# Varying the interface of a minibinder against SsgB

The target was the sporulation-specific cell division protein SsgB.

Target sequence: MNTTVSCELHLRLVVSSESSLPVPAGLRYDTADPYAVHATFHTGAEETVEWVFARDLLAEGLHRPTGTGDVRVWPSRSHGQGVVCIALSSPEGEALLEAPARALESFLKRTDAAVPPGTEHRHFDLDQELSHILAES

Starting binder sequence: RPLSESYYKEYLAMKKELREAKSDEEKIEIIKKHSQLVAILRANSRDPEYFERTQRLLDSLLR

Here is the predicted structure of the unmutated complex.
């Protein structure tokens, strides 16, 4: 049985040391894709951008700096409140986002209840996943 | 669209690790070790334009 866990978050895009912009976002976790959290960032009136994060990446980033390549995640504080910083990069540039740490933690706990960490492999076909990975050029 | 250079290097390494793995348990650990890359590959498989959309994130946020 497939289940979807979702929530809405109010992120902040850091523009400078003294300013940030609100970025509404939705998070979704589908038990049929148990390693991934899908984020939809609302960047304009009718504009959205999607990004995918490993659940493990977000979970570790609540507690210590993690990530490689174009996604880095670490805990921090903003205006006295706990946040999780998410740095995204591409050939076009970089963005720094702040997510409320308690809301992200609450969401991840709900995903843990749906698919306990370490049991993800029970939700996918290993041979099918390997075939997909090894066929990519 | 191709992966970024760093993801492409990680992808080649992951493929080598998977080809050398001796058990299903070892393969599962390799997938977990590279879970962010695996998540990206699955997203691109389901939506071939995934990388193009994610490349526009910064432009959209900075407008």
């Amino acid at each position: 049985m497939n289940t979807t866990v979702s929530c809405e978050l109010h992120l902040r895009l850091v523009v400078s040391s003294e300013s940030s912009l609100p970025v509404p976002a939705g998070l979704r976790y589908d038990t049929a894709d148990p390693y991934a959290v899908h984020a939809t960032f609302h960047t304009g009136a009718e504009e959205t951008v999607e990004w995918v994060f490993a659940r493990d990446l977000l979970a570790e980033g609540l507690h210590r700096p993690t990530g490689t390549g174009d996604v880095r995640v670490w805990p921090s504080r903003s205006h006295g409140q706990g946040v999780v910083c998410i740095a995204l990069s591409s050939p076009e540039g970089e963005a720094l986002l702040e997510a409320p740490a308690r809301a992200l933690e609450s969401f991840l706990k709900r995903t843990d209840a749906a698919v306990p960490p370490g049991t993800e492999h029970r939700h996918f076909d290993l041979d099918q996943e390997l075939s997909h990975i090894l066929a990519e050029s | 669209r191709p992966l970024s250079e760093s993801y492409y290097k990680e992808y080649l390494a992951m493929k080598k690790e998977l080809r050398e793995a001796k058990s299903d348990e070892e393969k599962i650990e390799i997938i977990k070790k590279h879970s962010q890359l695996v998540a990206i590959l699955r997203a691109n498989s389901r939506d071939p334009e995934y990388f193009e959309r994610t490349q526009r994130l910064l432009d959209s946020l900075l407008r």

All structures and changes in binding described here were computed, and none was measured.

## The middle of binder helix 2

The first variant, I31→L, was predicted to bind about as tightly as the starting design, which remained the current lead. Isoleucine had rested against target Y35 and I133, whereas leucine met target F124 and L130. One hydrophobic contact patch apparently substituted for another.

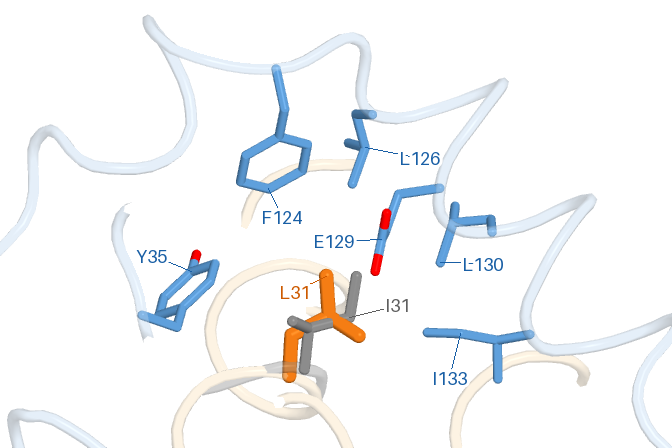
I31→L near target Y35, F124, L130 and I133, with the old side chain gray, the new one orange and target residues blue. Throughout, dashed lines are the polar contacts of just the one model drawn; only those that persist from model to model count as bonds in the text.

With Q36→D, predicted binding was far weaker. Glutamine had hydrogen-bonded to the backbone of target V52 and A54 and lain against F53 and L57. The variant could not be placed reliably, but aspartate is shorter, charged and unable to donate hydrogen bonds, so it probably could not fill that role.

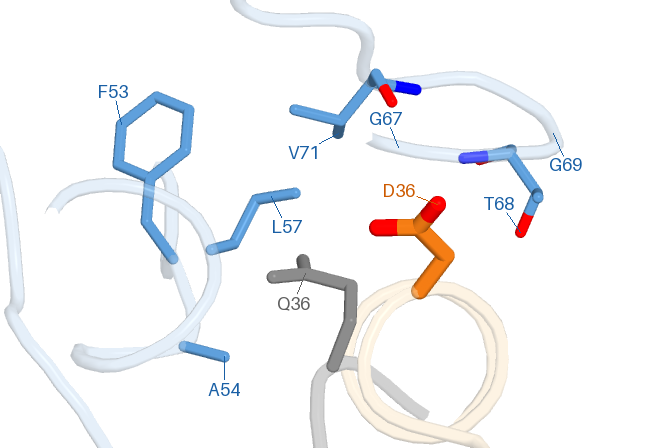
Q36→D, overlaid on the earlier design's pose, near target F53, A54, L57 and T68.

## Contacts with the target's strands and C-terminal helix

A variant combining L57→R and R63→Q was predicted to bind more tightly and became the current lead. In binder helix 3, L57 had touched target F41, V49 and W51. Arginine kept V49, formed a salt bridge with target E47 and hydrogen-bonded to the backbone of T48. Binder position 63 had no lasting contact before or after, although the two replacements were not tested separately.

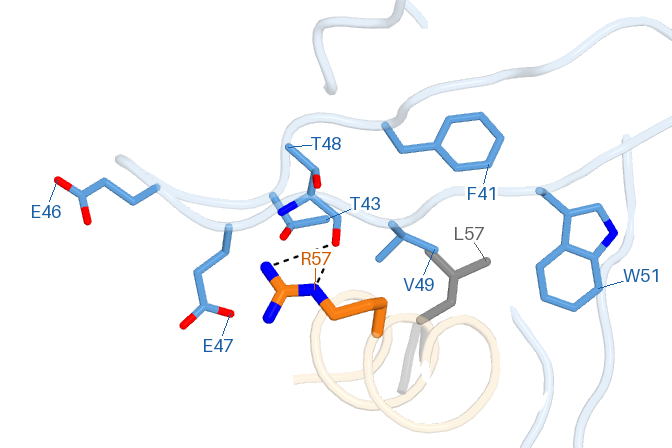
L57→R among target F41, E47, T48, V49 and W51.

Making Y11→A and I40→V together left predicted binding about the same, and neither was kept. In helix 1, alanine gave up tyrosine's contacts with target I133 and E136, including a hydrogen bond to the I133 backbone. In helix 2, valine settled against target V52, which isoleucine had only grazed. Either the effects were small or they cancelled.

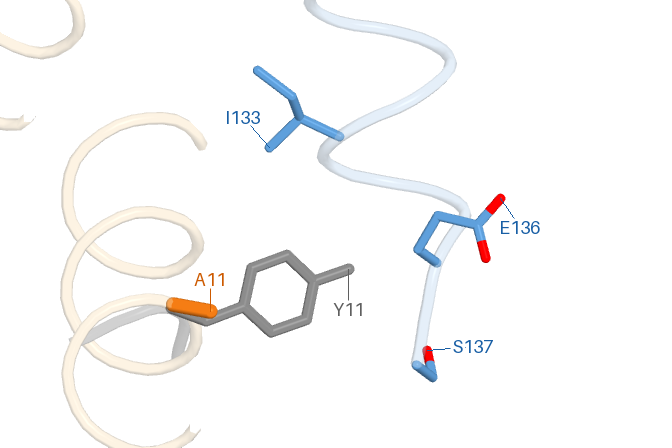
Y11→A beside target I133, E136 and S137.

The modelled interaction was also essentially unchanged by R57→T, so arginine stayed. Threonine lost the bonds to target E47 and T48 and merely brushed V49. This suggested that arginine's polar contacts added little, as can happen when water competes for the same groups.

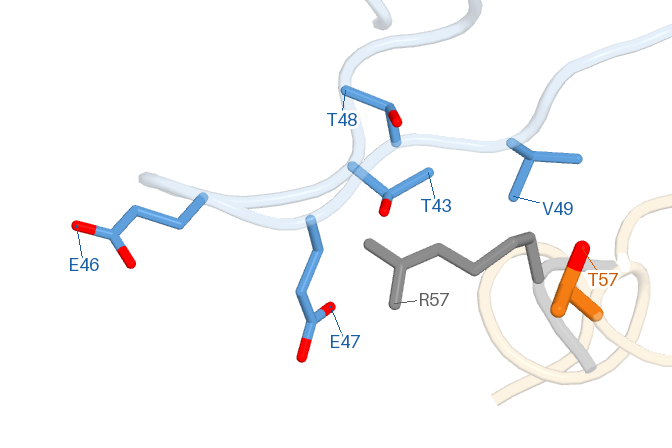
R57→T beside target E47, T48 and V49.

Pairing K27→I with Q36→Y made predicted binding far weaker. In the current lead, binder K27 touched target L130, while binder Q36 bonded to the backbone of target V52 and A54. No dependable pose emerged for the variant. A bulky ring may not have fitted the glutamine site, but the replacement at 27 could have contributed.

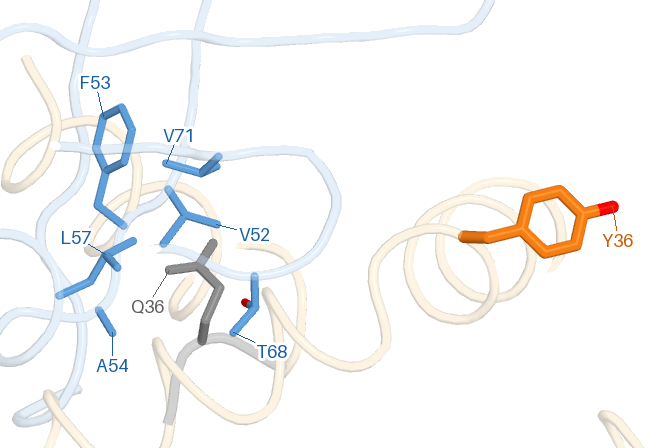
Q36→Y, overlaid on the earlier design's pose, near target V52, F53, A54 and L57.

After S45→R, the modelled interaction got stronger, and this variant became the current lead. Serine, in helix 2, had scarcely reached target H132. Arginine lay against that histidine, hydrogen-bonded to it and formed salt bridges with target E129 and E136. Its length and positive charge probably suited this acidic helix face.

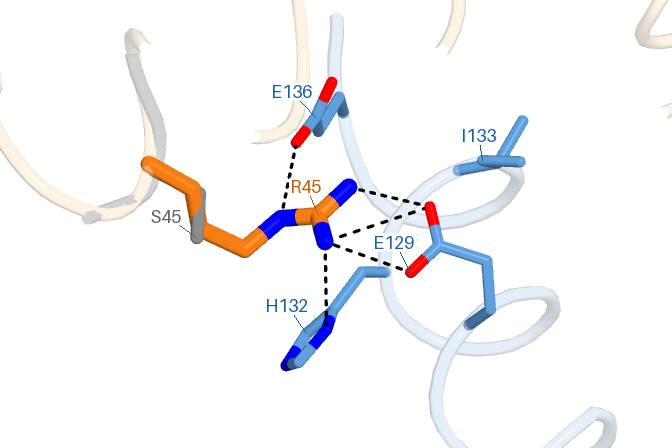
S45→R facing target E129, H132 and E136.

## Binder helix 3 and the patch around target W51

The R57→W variant was predicted to bind far more tightly and took over as the current lead, retaining R45 and Q63. Tryptophan exchanged the bonds to target E47 and T48 for contact across F41, T43, V49 and W51, with a hydrogen bond to T43. Its broad ring probably covered this largely hydrophobic patch better than a flexible, charged chain could.

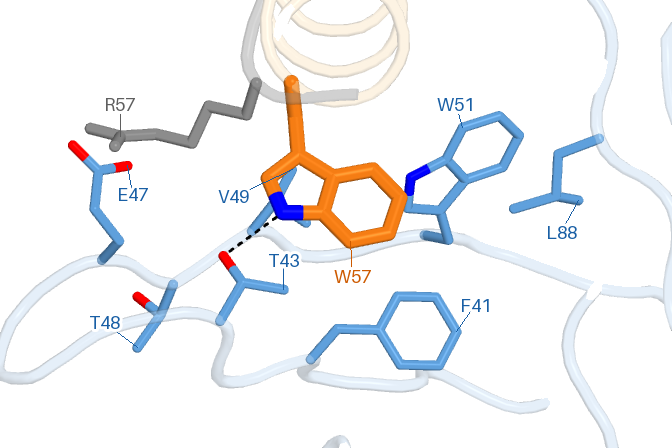
R57→W among target F41, T43, E47, V49 and W51.

Predicted binding became far weaker with W57→I. Isoleucine still touched target V49 and W51 but missed F41 and T43, and binder L61 lost contact with target L13. Hydrophobic character alone was apparently not enough.

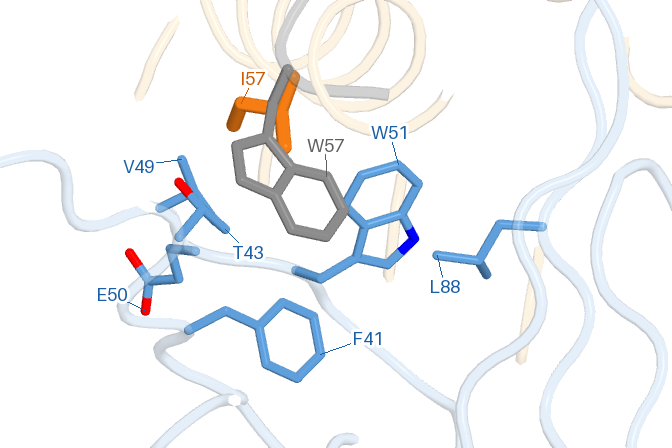
W57→I near target F41, T43, V49 and W51.

With W57→L, which restored the starting residue, the modelled interaction got weaker, so tryptophan stayed. Leucine reached target F41 and W51 but not V49 or T43. The setback was smaller than with isoleucine, perhaps because leucine kept F41 and generally sits more comfortably in a helix.

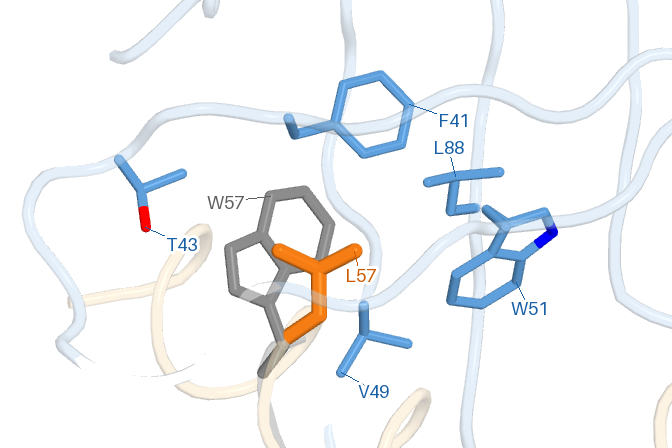
W57→L near target F41, T43, V49 and W51.

## The target's C-terminal helix and the strand around V52

K27→H made no appreciable difference to predicted binding and was not kept. Histidine preserved lysine's contact with target L130 and added L126, a reminder that an extra contact need not bring a benefit.

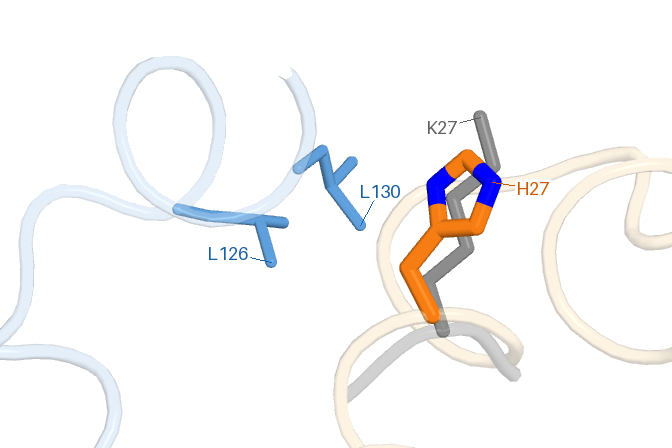
K27→H beside target L126 and L130.

The Y50→R variant was predicted to bind more weakly. Tyrosine, in helix 3, had leaned on target V52 and hydrogen-bonded to its backbone, whereas arginine bonded to the backbone of target E50. Losing the ring's fit was a plausible cause, although binder K32 also lost its salt bridges to target D56 and E120, and binder W57 its hydrogen bond.

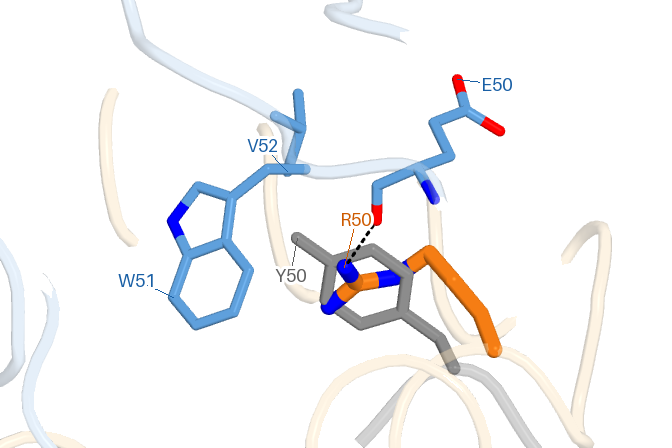
Y50→R along target E50, W51 and V52.

When Y11→V was combined with W57→I, the modelled interaction got far weaker. Valine lost the bond to the backbone of target I133, and isoleucine touched only target V49. Because W57→I alone had caused a large predicted loss, it could account for this result without any harm from valine.

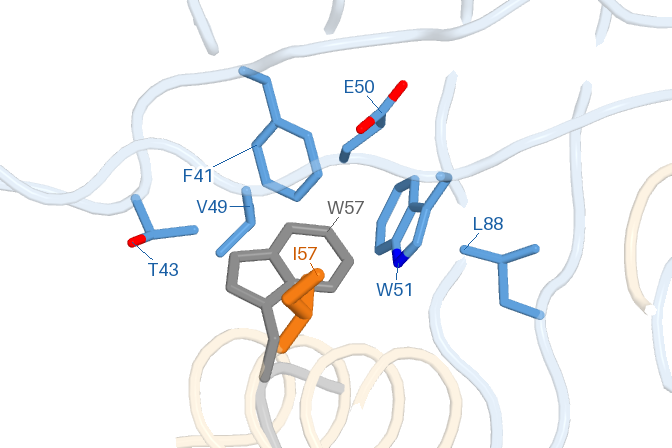
W57→I in the paired variant, near target F41, T43, V49 and W51.

## Along binder helix 2 and into helix 3

A variant carrying I31→E and S35→N was predicted to bind far more weakly. Both original residues had touched target Y35. Glutamate instead lay against target L126 and L130, and asparagine against target A54. A charge beside leucines was probably costly, but neither replacement was tested alone.

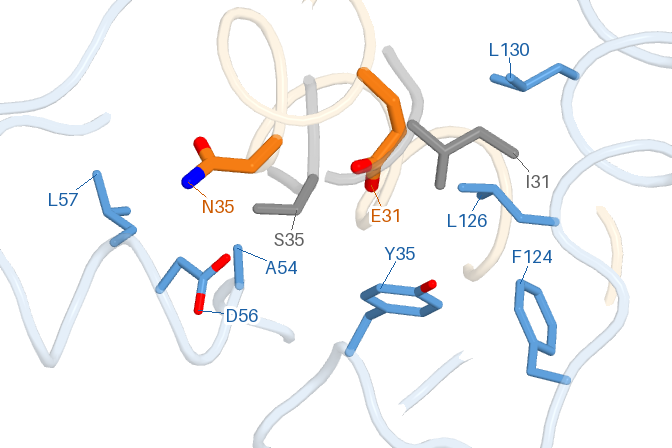
I31→E and S35→N near target Y35, A54, L126 and L130.

Predicted binding held roughly steady with D24→F, and the current lead was retained. Phenylalanine kept aspartate's contact with target L126 and added H121, while binder K32 and S35 lost touch with target Y35. These changes may have offset each other.

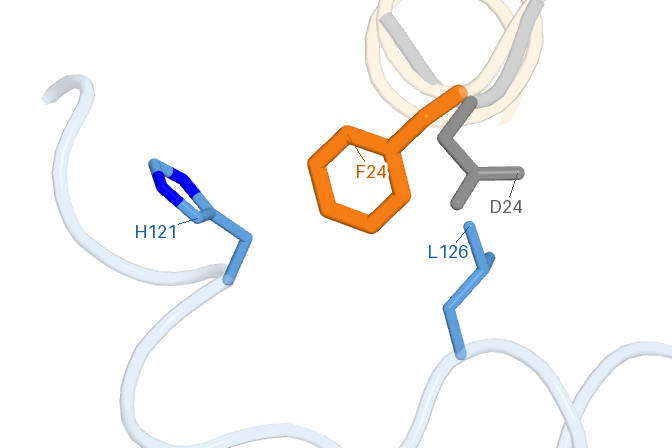
D24→F beside target H121 and L126.

With Q36→E, predicted binding was weaker. Glutamate touched target A54 but lost the backbone hydrogen bonds to V52 and A54, along with contacts to F53, L57 and T68. Since glutamate nearly matches glutamine in size, the result pointed to the value of a neutral amide that can both donate and accept hydrogen bonds.

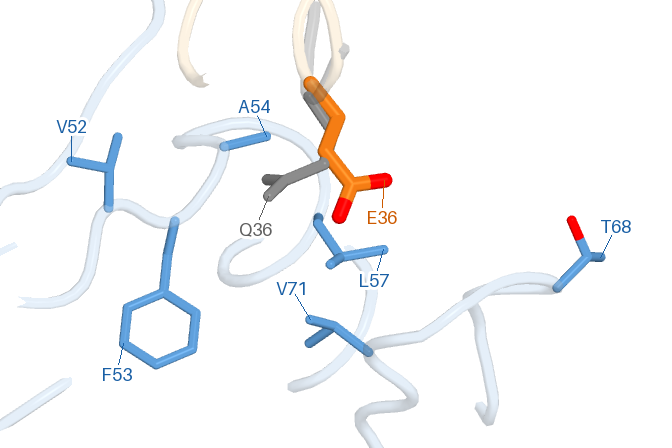
Q36→E among target V52, F53, A54, L57 and T68.

Y50→K made the modelled interaction far weaker. Lysine formed a salt bridge with target E50 but abandoned V52, and binder Y7 and E10 lost their hydrogen bonds to target D70 and T68, respectively. The new charge pair apparently could not compensate.

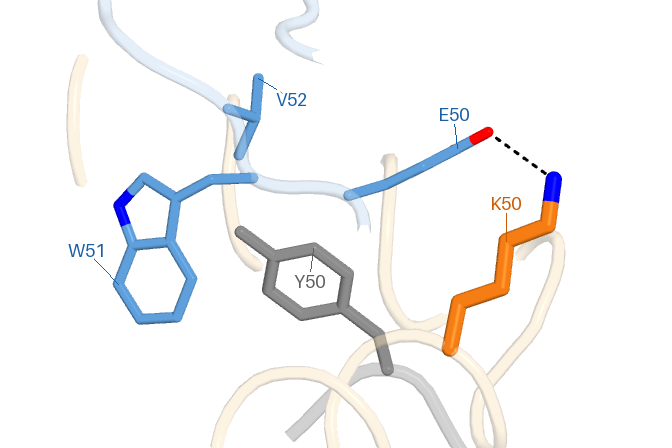
Y50→K along target E50, W51 and V52.

## The whole interface

The best design carried S45→R, L57→W and R63→Q, and was predicted to bind far more tightly than the starting design.

Final binder sequence: RPLSESYYKEYLAMKKELREAKSDEEKIEIIKKHSQLVAILRANRRDPEYFERTQRWLDSLLQ

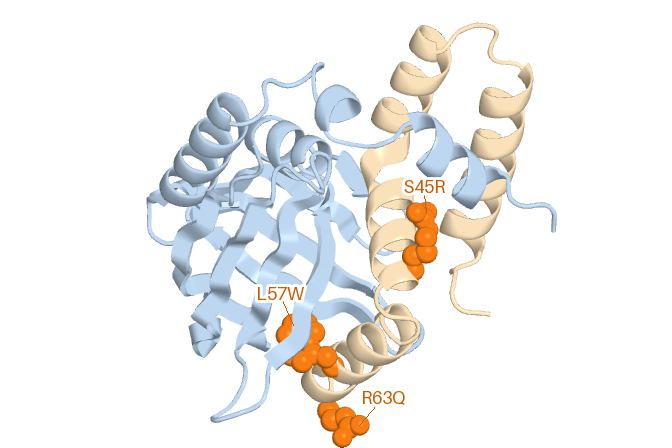
The final complex, with the target pale blue, the binder pale orange and side chains that differ from the start shown as orange spheres.

The predictions favored a binder that combined hydrophobic coverage with hydrogen bonds along the target's strands. That meant tryptophan at binder position 57, spanning target F41, T43, V49 and W51; tyrosine at 50, against target V52; and glutamine at 36, bonding to the backbone of target V52 and A54. They also favored arginine at binder position 45, long enough to reach target E129 and H132.

Binder positions 24 and 27 tolerated the single replacements tried, and 31 accepted leucine, all without predicted gain. The choices to avoid, according to the models, were acidic residues at 36, basic residues at 50 and smaller aliphatic residues in place of tryptophan at 57. Tyrosine at 36 and glutamate at 31 also looked unfavorable, though each was seen only alongside another replacement.